A single cysteine, set in a helical surface of mixed charged and nonpolar residues, marked the site on the target, a DUF465 domain-containing protein from an Acidobacteriota bacterium. The binder was an antibody Fv.

Target sequence: MELADPEIRNILLDESDEFLGLVRQHAGFECRLEELAKMPAPTEEEWIEEIQLKKHKLVLKDQMATLIRDYRREKLAVTH

Starting design: VH: EVKLVESGGDLVKPGGSLKLSCAASGFTFSKDTMSWVRQTPDKRLEWVATISKTGNEKYYPDSVKGRFTISRDNAKNTLYLQIDSLKSEDTAIYFCARDKLDDPNGYWGQGTSVTVSS VL: DIVMTQSPATLSVTPGDRVSLSCRASQTISILVHWYQQKSHESPRLLIKFASTSLSGIPSRFSGSGSGSDFTLSINSVEPEDVGVYYCQNVFTDFLTFGGGTKLEIK

The two are predicted to dock like this:
Amino acid sequence: MELADPEIRNILLDESDEFLGLVRQHAGFECRLEELAKMPAPTEEEWIEEIQLKKHKLVLKDQMATLIRDYRREKLAVTH
Amino acid sequence: EVKLVESGGDLVKPGGSLKLSCAASGFTFSKDTMSWVRQTPDKRLEWVATISKTGNEKYYPDSVKGRFTISRDNAKNTLYLQIDSLKSEDTAIYFCARDKLDDPNGYWGQGTSVTVSS
Amino acid sequence: DIVMTQSPATLSVTPGDRVSLSCRASQTISILVHWYQQKSHESPRLLIKFASTSLSGIPSRFSGSGSGSDFTLSINSVEPEDVGVYYCQNVFTDFLTFGGGTKLEIK
Repeated sequence: MELADPEIRNILLDESDEFLGLVRQHAGFECRLEELAKMPAPTEEEWIEEIQLKKHKLVLKDQMATLIRDYRREKLAVTH
Repeated sequence: EVKLVESGGDLVKPGGSLKLSCAASGFTFSKDTMSWVRQTPDKRLEWVATISKTGNEKYYPDSVKGRFTISRDNAKNTLYLQIDSLKSEDTAIYFCARDKLDDPNGYWGQGTSVTVSS
Repeated sequence: DIVMTQSPATLSVTPGDRVSLSCRASQTISILVHWYQQKSHESPRLLIKFASTSLSGIPSRFSGSGSGSDFTLSINSVEPEDVGVYYCQNVFTDFLTFGGGTKLEIK
């Protein structure tokens, strides 16, 4: 039976320093984005930072998805 | 079966020192990050130290930093906590804990009691 | 340091009630939170890891939810054996701070 993505995520959180690092980086960007959203009059540099952080979050999400897919593929290859 | 057995707790005077030990079995000790957690008399849980798999990285909260030293001997499957300059607020039951959480019954030992009293 | 705030401090219930225990982190920590149960005269026992993953052997009435900074432990139908103290633990950093606990008791 094939493992669901949340199950593989939890395995990788336990077993992969790389995956844990990606999750921590993503949460760090969320924290900075929350700070930026609270600013009543952000500078141009702060608006550019917000856009860049949103783009980097997407990259981190894609990297995490890739690790989940690679893990699933690796487990299927072992069972075949 | 995962098993963690703490020892070395005692009644000591303020300013004294103790070395706590934790004997581990039932898992590959050298592959787990290990921690010490204490429970104070008011039932609060307080993390007091973490050590990496190899022993190269050690982490402490400010409340114990400089007084507590975590160490491990992977050849003996043993975790240690050196507790110096003991204060009354260090009175607690001390548990060792493993980072890898795959068995609800084997995370923590039964604890060893440290009492700091004049 | 990440502060974990649990509420309520004490929860008095009747068997069969559905209850929810709250844990709030001082910053966003994704799903990196664990929940423990401690019964009288016992060591703490891990119930839920990574916000929502139940360990083998844990009764199905226990479940966890949340992501970011707000987390909930739910007991679908409380049984008398569930009396004890419940703790959340931050595992986002190597500074593994605990919440102050919620005491569950039967009226």

All structures and binding effects came from computation rather than experiment. Numbering runs sequentially along each chain; binder residues are labelled heavy or light, and unlabelled residues are the target's. Each mutant was built on the best design so far, called the template.

## Heavy D99R

The starting design had no reliable bound arrangement, so heavy Asp99, in CDR-H3, had no assignable contacts. Upon mutation to arginine, predicted affinity increased, and the mutant became the template. Heavy Arg99 formed a salt bridge with Asp17, suggesting that a positive charge suited this acidic patch better than a negative one.

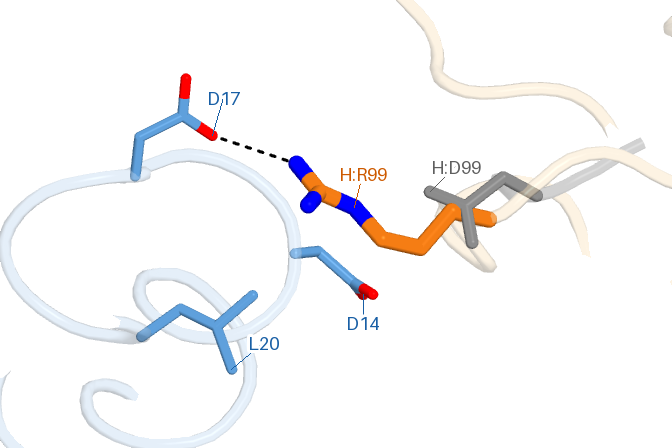
Heavy D99R beside Asp14, Asp17 and Leu20, with the old side chain gray, the new one orange and target residues blue. These views use one predicted model apiece and draw its polar contacts as dashes; the text goes by what most predictions agree on, which may be fewer bonds.

## Heavy R99S and K100M, light K49R and T53F

Heavy Arg99 had paired with Asp17, heavy Lys100 and light Lys49 had contacted Asp14, and light Thr53 had hydrogen-bonded to Asn10. The combination was a predicted regression from the template. No dependable complex emerged; losing the Asp17 bridge was one plausible cause.

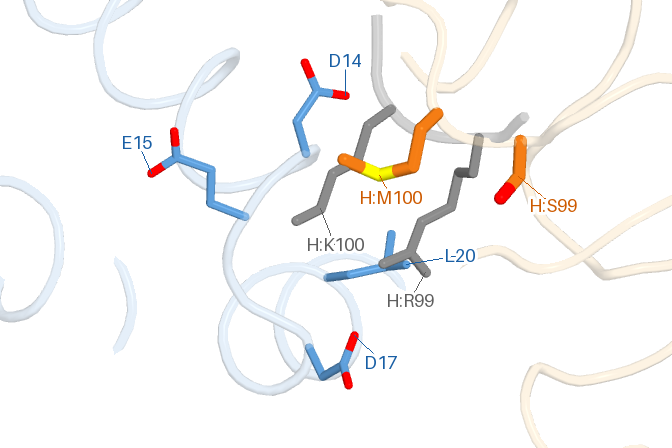
Heavy K100M and R99S near Asp14, Glu15, Asp17 and Leu20.

## Light F50Q

Light Phe50, in CDR-L2, had rested against Asn10, Leu13 and Asp14. With glutamine there, the binder was expected to bind less tightly. Its placement became uncertain, probably because a flexible amide could not cover Leu13 as the ring had.

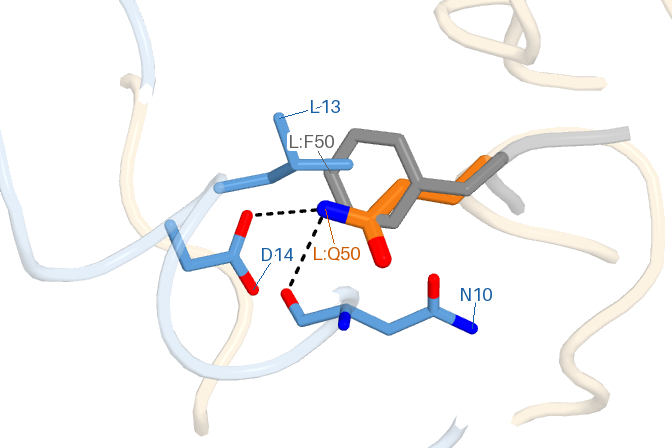
Light F50Q with Asn10, Leu13 and Asp14.

## Light F92W

Light Phe92, in CDR-L3, had lain against Arg24 and Ala27, with a backbone hydrogen bond to Arg24. Swapped into the template, tryptophan impaired modelled binding. It kept those contacts, but light Thr28 lost Ala27, so the larger ring may have displaced neighbouring CDR-L1.

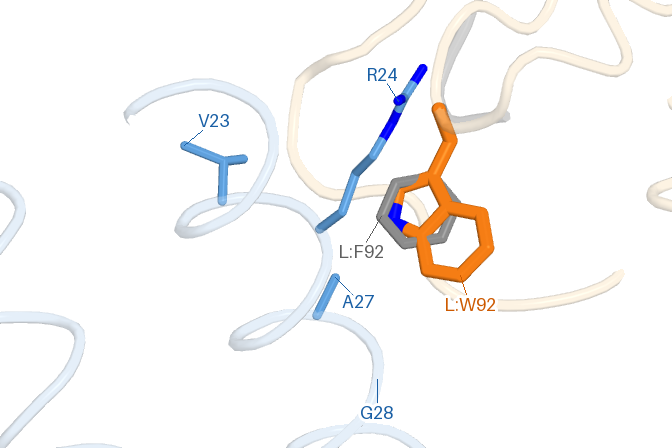
Light F92W beside Val23, Arg24, Ala27 and Gly28.

## Heavy D102S, light I31L, F92W and D94T

Heavy Asp102 had grazed Asp14, light Ile31 had touched Arg9 and Leu13, and light Phe92 and light Asp94 had engaged Arg24, the latter through a salt bridge. After these mutations, affinity was predicted to decrease. No convincing complex remained. Light F92W had already been unfavorable alone, and removing the charge opposite Arg24 may have contributed.

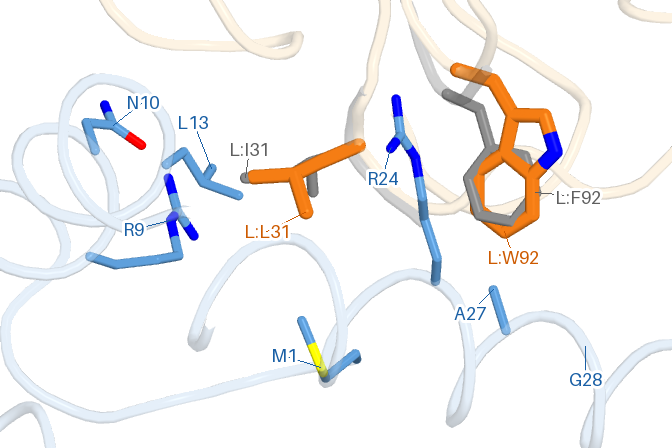
Light F92W and I31L with Arg9, Leu13, Arg24 and Ala27.

## Light Q27F, T28M, I31W and L32W

Along CDR-L1, light Gln27 had brushed Cys31, and light Thr28 had met Ala27, Glu30 and Cys31. Light Ile31 had touched Arg9 and Leu13, and light Leu32 had covered Leu13, Leu20 and Val23. The computed result was a large regression from the template. The binder could not be placed reliably, perhaps because three new aromatic residues overcrowded the loop.

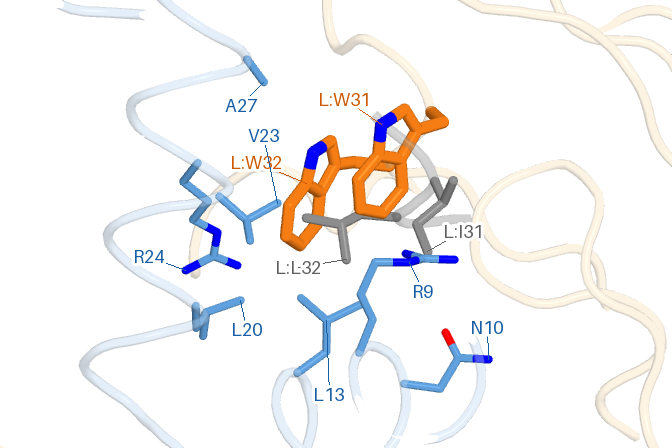
Light L32W and I31W near Arg9, Leu13, Leu20 and Val23.

## Light L32F

Light Leu32, which had sat on the nonpolar patch of Leu13, Leu20 and Val23, was next mutated alone. With phenylalanine, the binder was expected to bind far less tightly. No well-defined complex was found, suggesting that this patch accommodated a branched aliphatic side chain better than a broad, rigid ring.

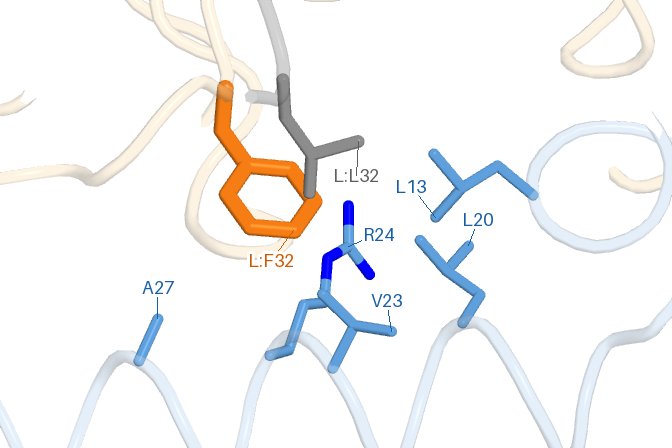
Light L32F beside Leu13, Leu20 and Val23.

## Light I31F, L32M, F50R and F92H

The original residues at light positions 31, 32 and 50 had converged on Leu13, while light Phe92 had touched Arg24 and Ala27. Introduced together, the mutations severely impaired predicted binding. The bound arrangement was unresolved, although a charge beside Leu13 could well have disrupted the nonpolar cluster.

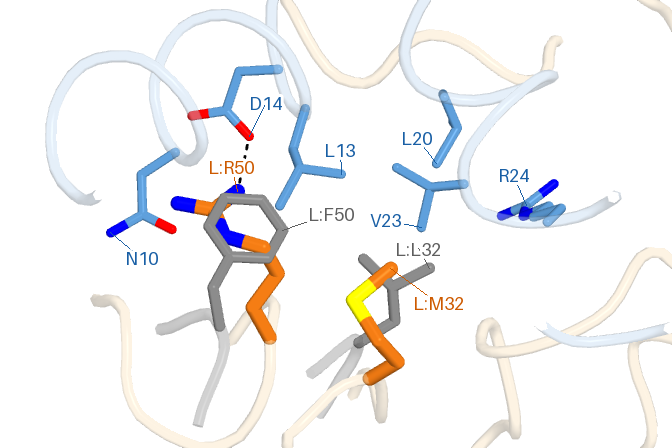
Light F50R and L32M with Leu13, Asp14, Leu20 and Val23.

## Heavy D102F

Heavy Asp102, in CDR-H3, had made only glancing contact with Asp14. On replacement by phenylalanine, predicted affinity stayed about the same, and the template was kept. The ring settled against Glu15, a charged partner that presumably offered little hydrophobic reward.

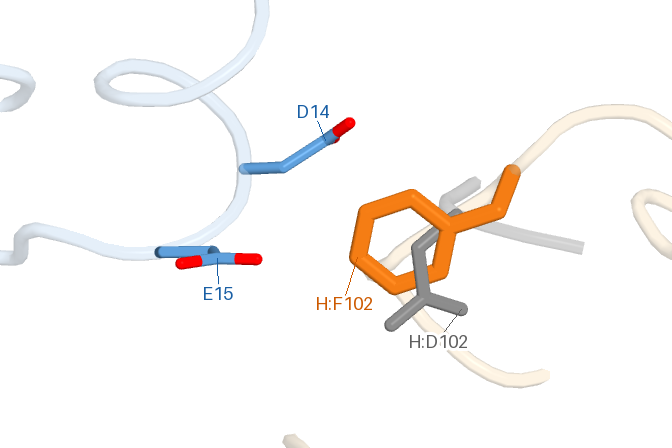
Heavy D102F near Asp14 and Glu15.

## Heavy K53R

Heavy Lys53, in CDR-H2, had formed a salt bridge with Asp17. Arginine brought essentially no computed change from the template and was not retained. The bridge persisted, so either cation apparently served. Heavy Lys100 also gained a bridge to Glu15, without evident benefit.

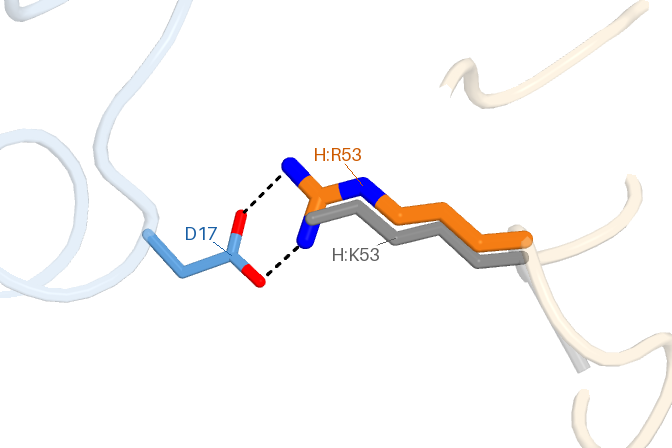
Heavy K53R beside Asp17.

## Light S30R

Light Ser30, in CDR-L1, had only skimmed Val23 and Ala27. With arginine, the binder was expected to bind less tightly. It lost its defined placement, possibly because a long, charged side chain fitted poorly against these small nonpolar residues.

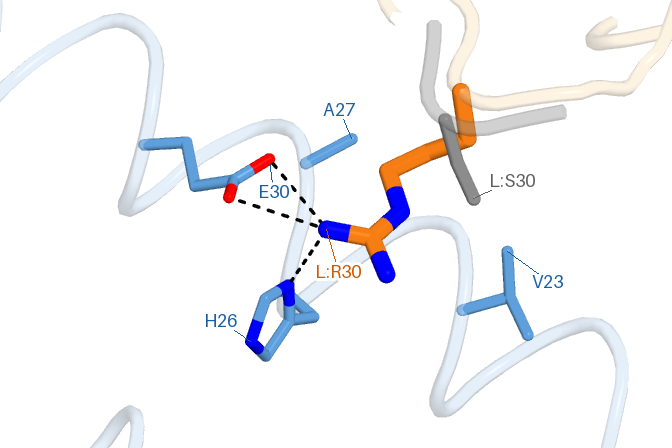
Light S30R with Val23, His26, Ala27 and Glu30.

## Light T53I

Light Thr53, in CDR-L2, had hydrogen-bonded to Asn10. Swapped into the template, isoleucine boosted modelled binding and was carried forward. It packed against Asn10, while light Gln27 gained packing with Cys31, light Thr28 with Glu34 and light Leu32 with Arg24. Conversely, heavy Lys100 left Asp14, light Thr28 left Ala27 and light Ile31 left Arg9. The hydrogen bond was evidently dispensable, and the benefit may have come from this wider resettling.

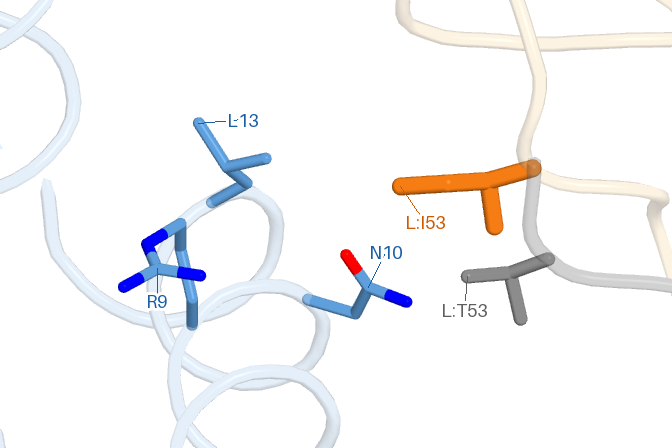
Light T53I near Arg9, Asn10 and Leu13.

## Light D94S

Light Asp94, in CDR-L3, had held Arg24 in a salt bridge. Upon mutation to serine, predicted affinity fell sharply. Serine made no lasting contact, and although heavy Arg99 no longer lay near the like-charged Arg24, that relief apparently could not repay the lost ion pair.

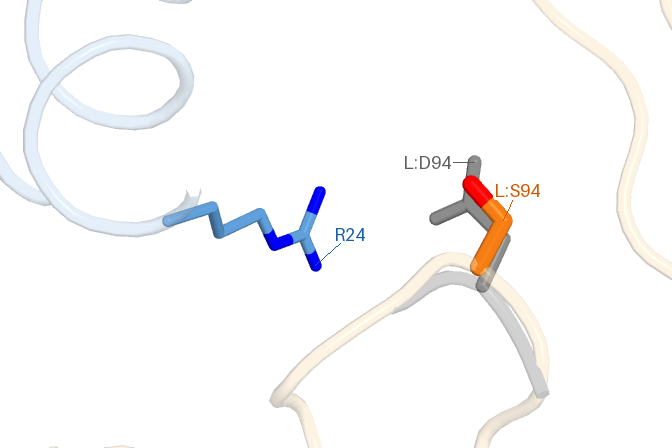
Light D94S beside Arg24.

## Heavy D102S and D103S, light I29L and V91F

Neither heavy aspartate had steadily contacted the target in this template; light Ile29 had grazed Ala27, and light Val91 had made a backbone hydrogen bond to Arg24. The mutant was a predicted improvement and became the template. Light Phe91 kept the bond and also reached Leu20, while the other positions gained no contacts. Added nonpolar packing or reduced negative charge near an acidic surface could explain the gain, but no mutation was tested alone.

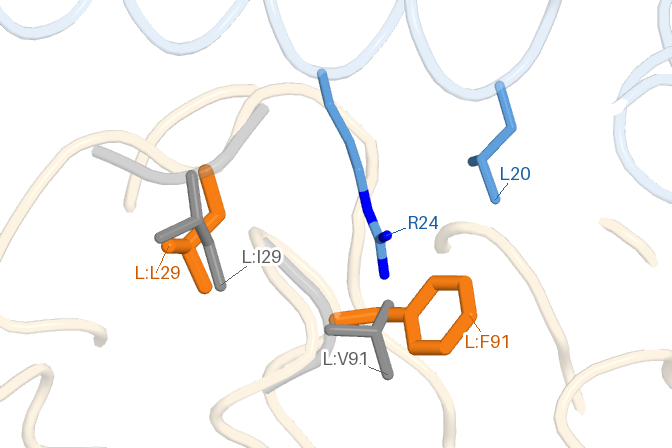
Light V91F and I29L with Leu20 and Arg24.

## Heavy R99W, light T28I, L32F and T93V

Heavy Arg99 had engaged Asp17 and Leu20, and light Thr28 had touched Glu30, Cys31 and Glu34. Light Leu32 had met Val23 and Arg24, and light Thr93 had made a backbone hydrogen bond to Arg24. With these mutations, the binder was expected to bind much less tightly.

Light Ile28 kept its partners, light Phe32 spread onto Leu20 and Ala27, and heavy Lys100 paired with Asp17. However, heavy Trp99 and light Val93 merely rested against Arg24, light Asp94 lost its salt bridge, and light Phe91 left Leu20. Extra packing seemingly could not replace the polar network around Arg24.

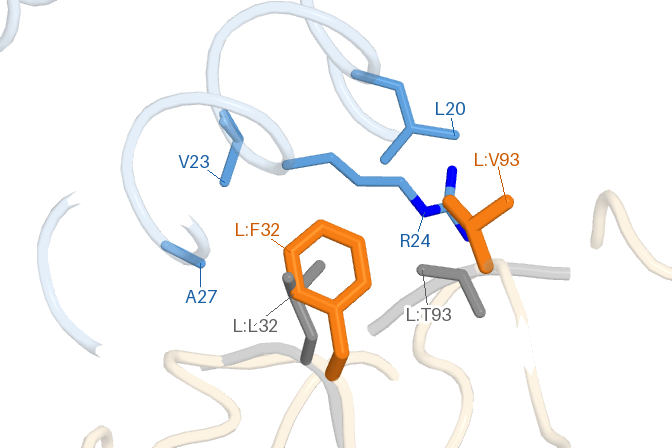
Light L32F and T93V near Leu20, Val23, Arg24 and Ala27.

## Light L29F, F50L, F92L and T93P

Light Leu29 had brushed Ala27, light Phe50 had covered Leu13 and Leu20, and light Phe92 and light Thr93 had made backbone hydrogen bonds to Arg24. Placed in the template, the mutations greatly impaired computed binding. No trustworthy complex resulted; proline may have distorted CDR-L3, and two contacting rings were removed at the same time.

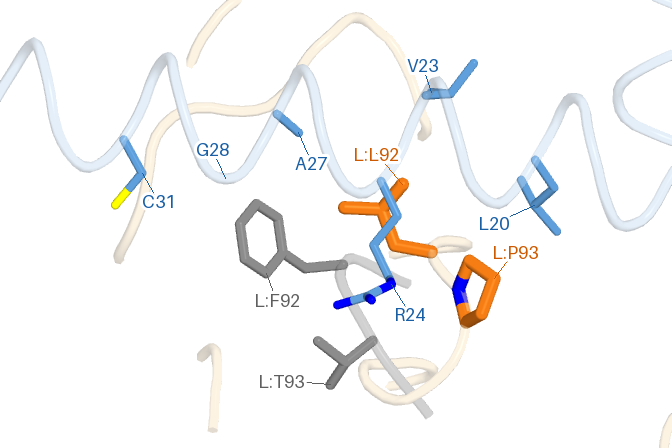
Light F92L and T93P with Arg24, Ala27 and Gly28.

## The final design and the target's preferences

The best design carried heavy D99R, D102S and D103S with light I29L, T53I and V91F. It was predicted to bind far better than the start, although its interface was modelled with only moderate confidence.

Final design: VH: EVKLVESGGDLVKPGGSLKLSCAASGFTFSKDTMSWVRQTPDKRLEWVATISKTGNEKYYPDSVKGRFTISRDNAKNTLYLQIDSLKSEDTAIYFCARRKLSSPNGYWGQGTSVTVSS VL: DIVMTQSPATLSVTPGDRVSLSCRASQTLSILVHWYQQKSHESPRLLIKFASISLSGIPSRFSGSGSGSDFTLSINSVEPEDVGVYYCQNFFTDFLTFGGGTKLEIK

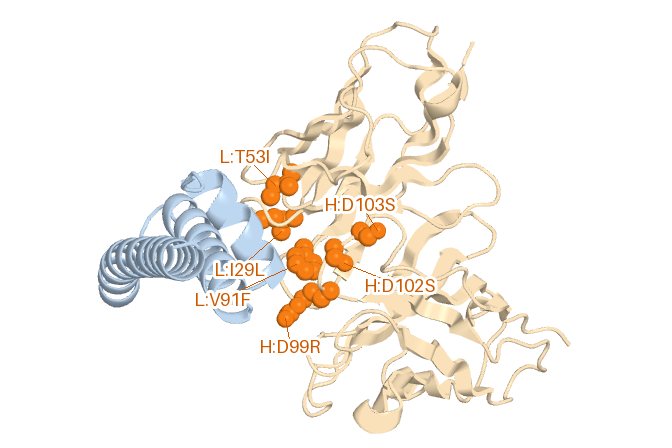
The final complex, with the target pale blue, the binder pale orange and side chains differing from the start as orange spheres.

The predictions favored complementary charges around a nonpolar centre. Arg24 called for aspartate at light 94 and backbone hydrogen bonds from light 91 to 93. Asp17 was served by arginine at heavy 99 and either lysine or arginine at heavy 53, while light Lys49 paired with Asp14. The preferred packing used phenylalanines at light 50, 91 and 92 over Leu13, Leu20 and Ala27, leucine at light 32 against Val23, and isoleucine at light 53 against Asn10, with light Gln27 and light Thr28 covering Cys31.

The predictions disfavored removing the charge at light 94, putting glutamine at light 50, or enlarging light 30, 32 or 92. Added bulk accompanied a gain at light 53 and 91, but every mutant that placed an aromatic residue in CDR-L1 was expected to bind far more weakly.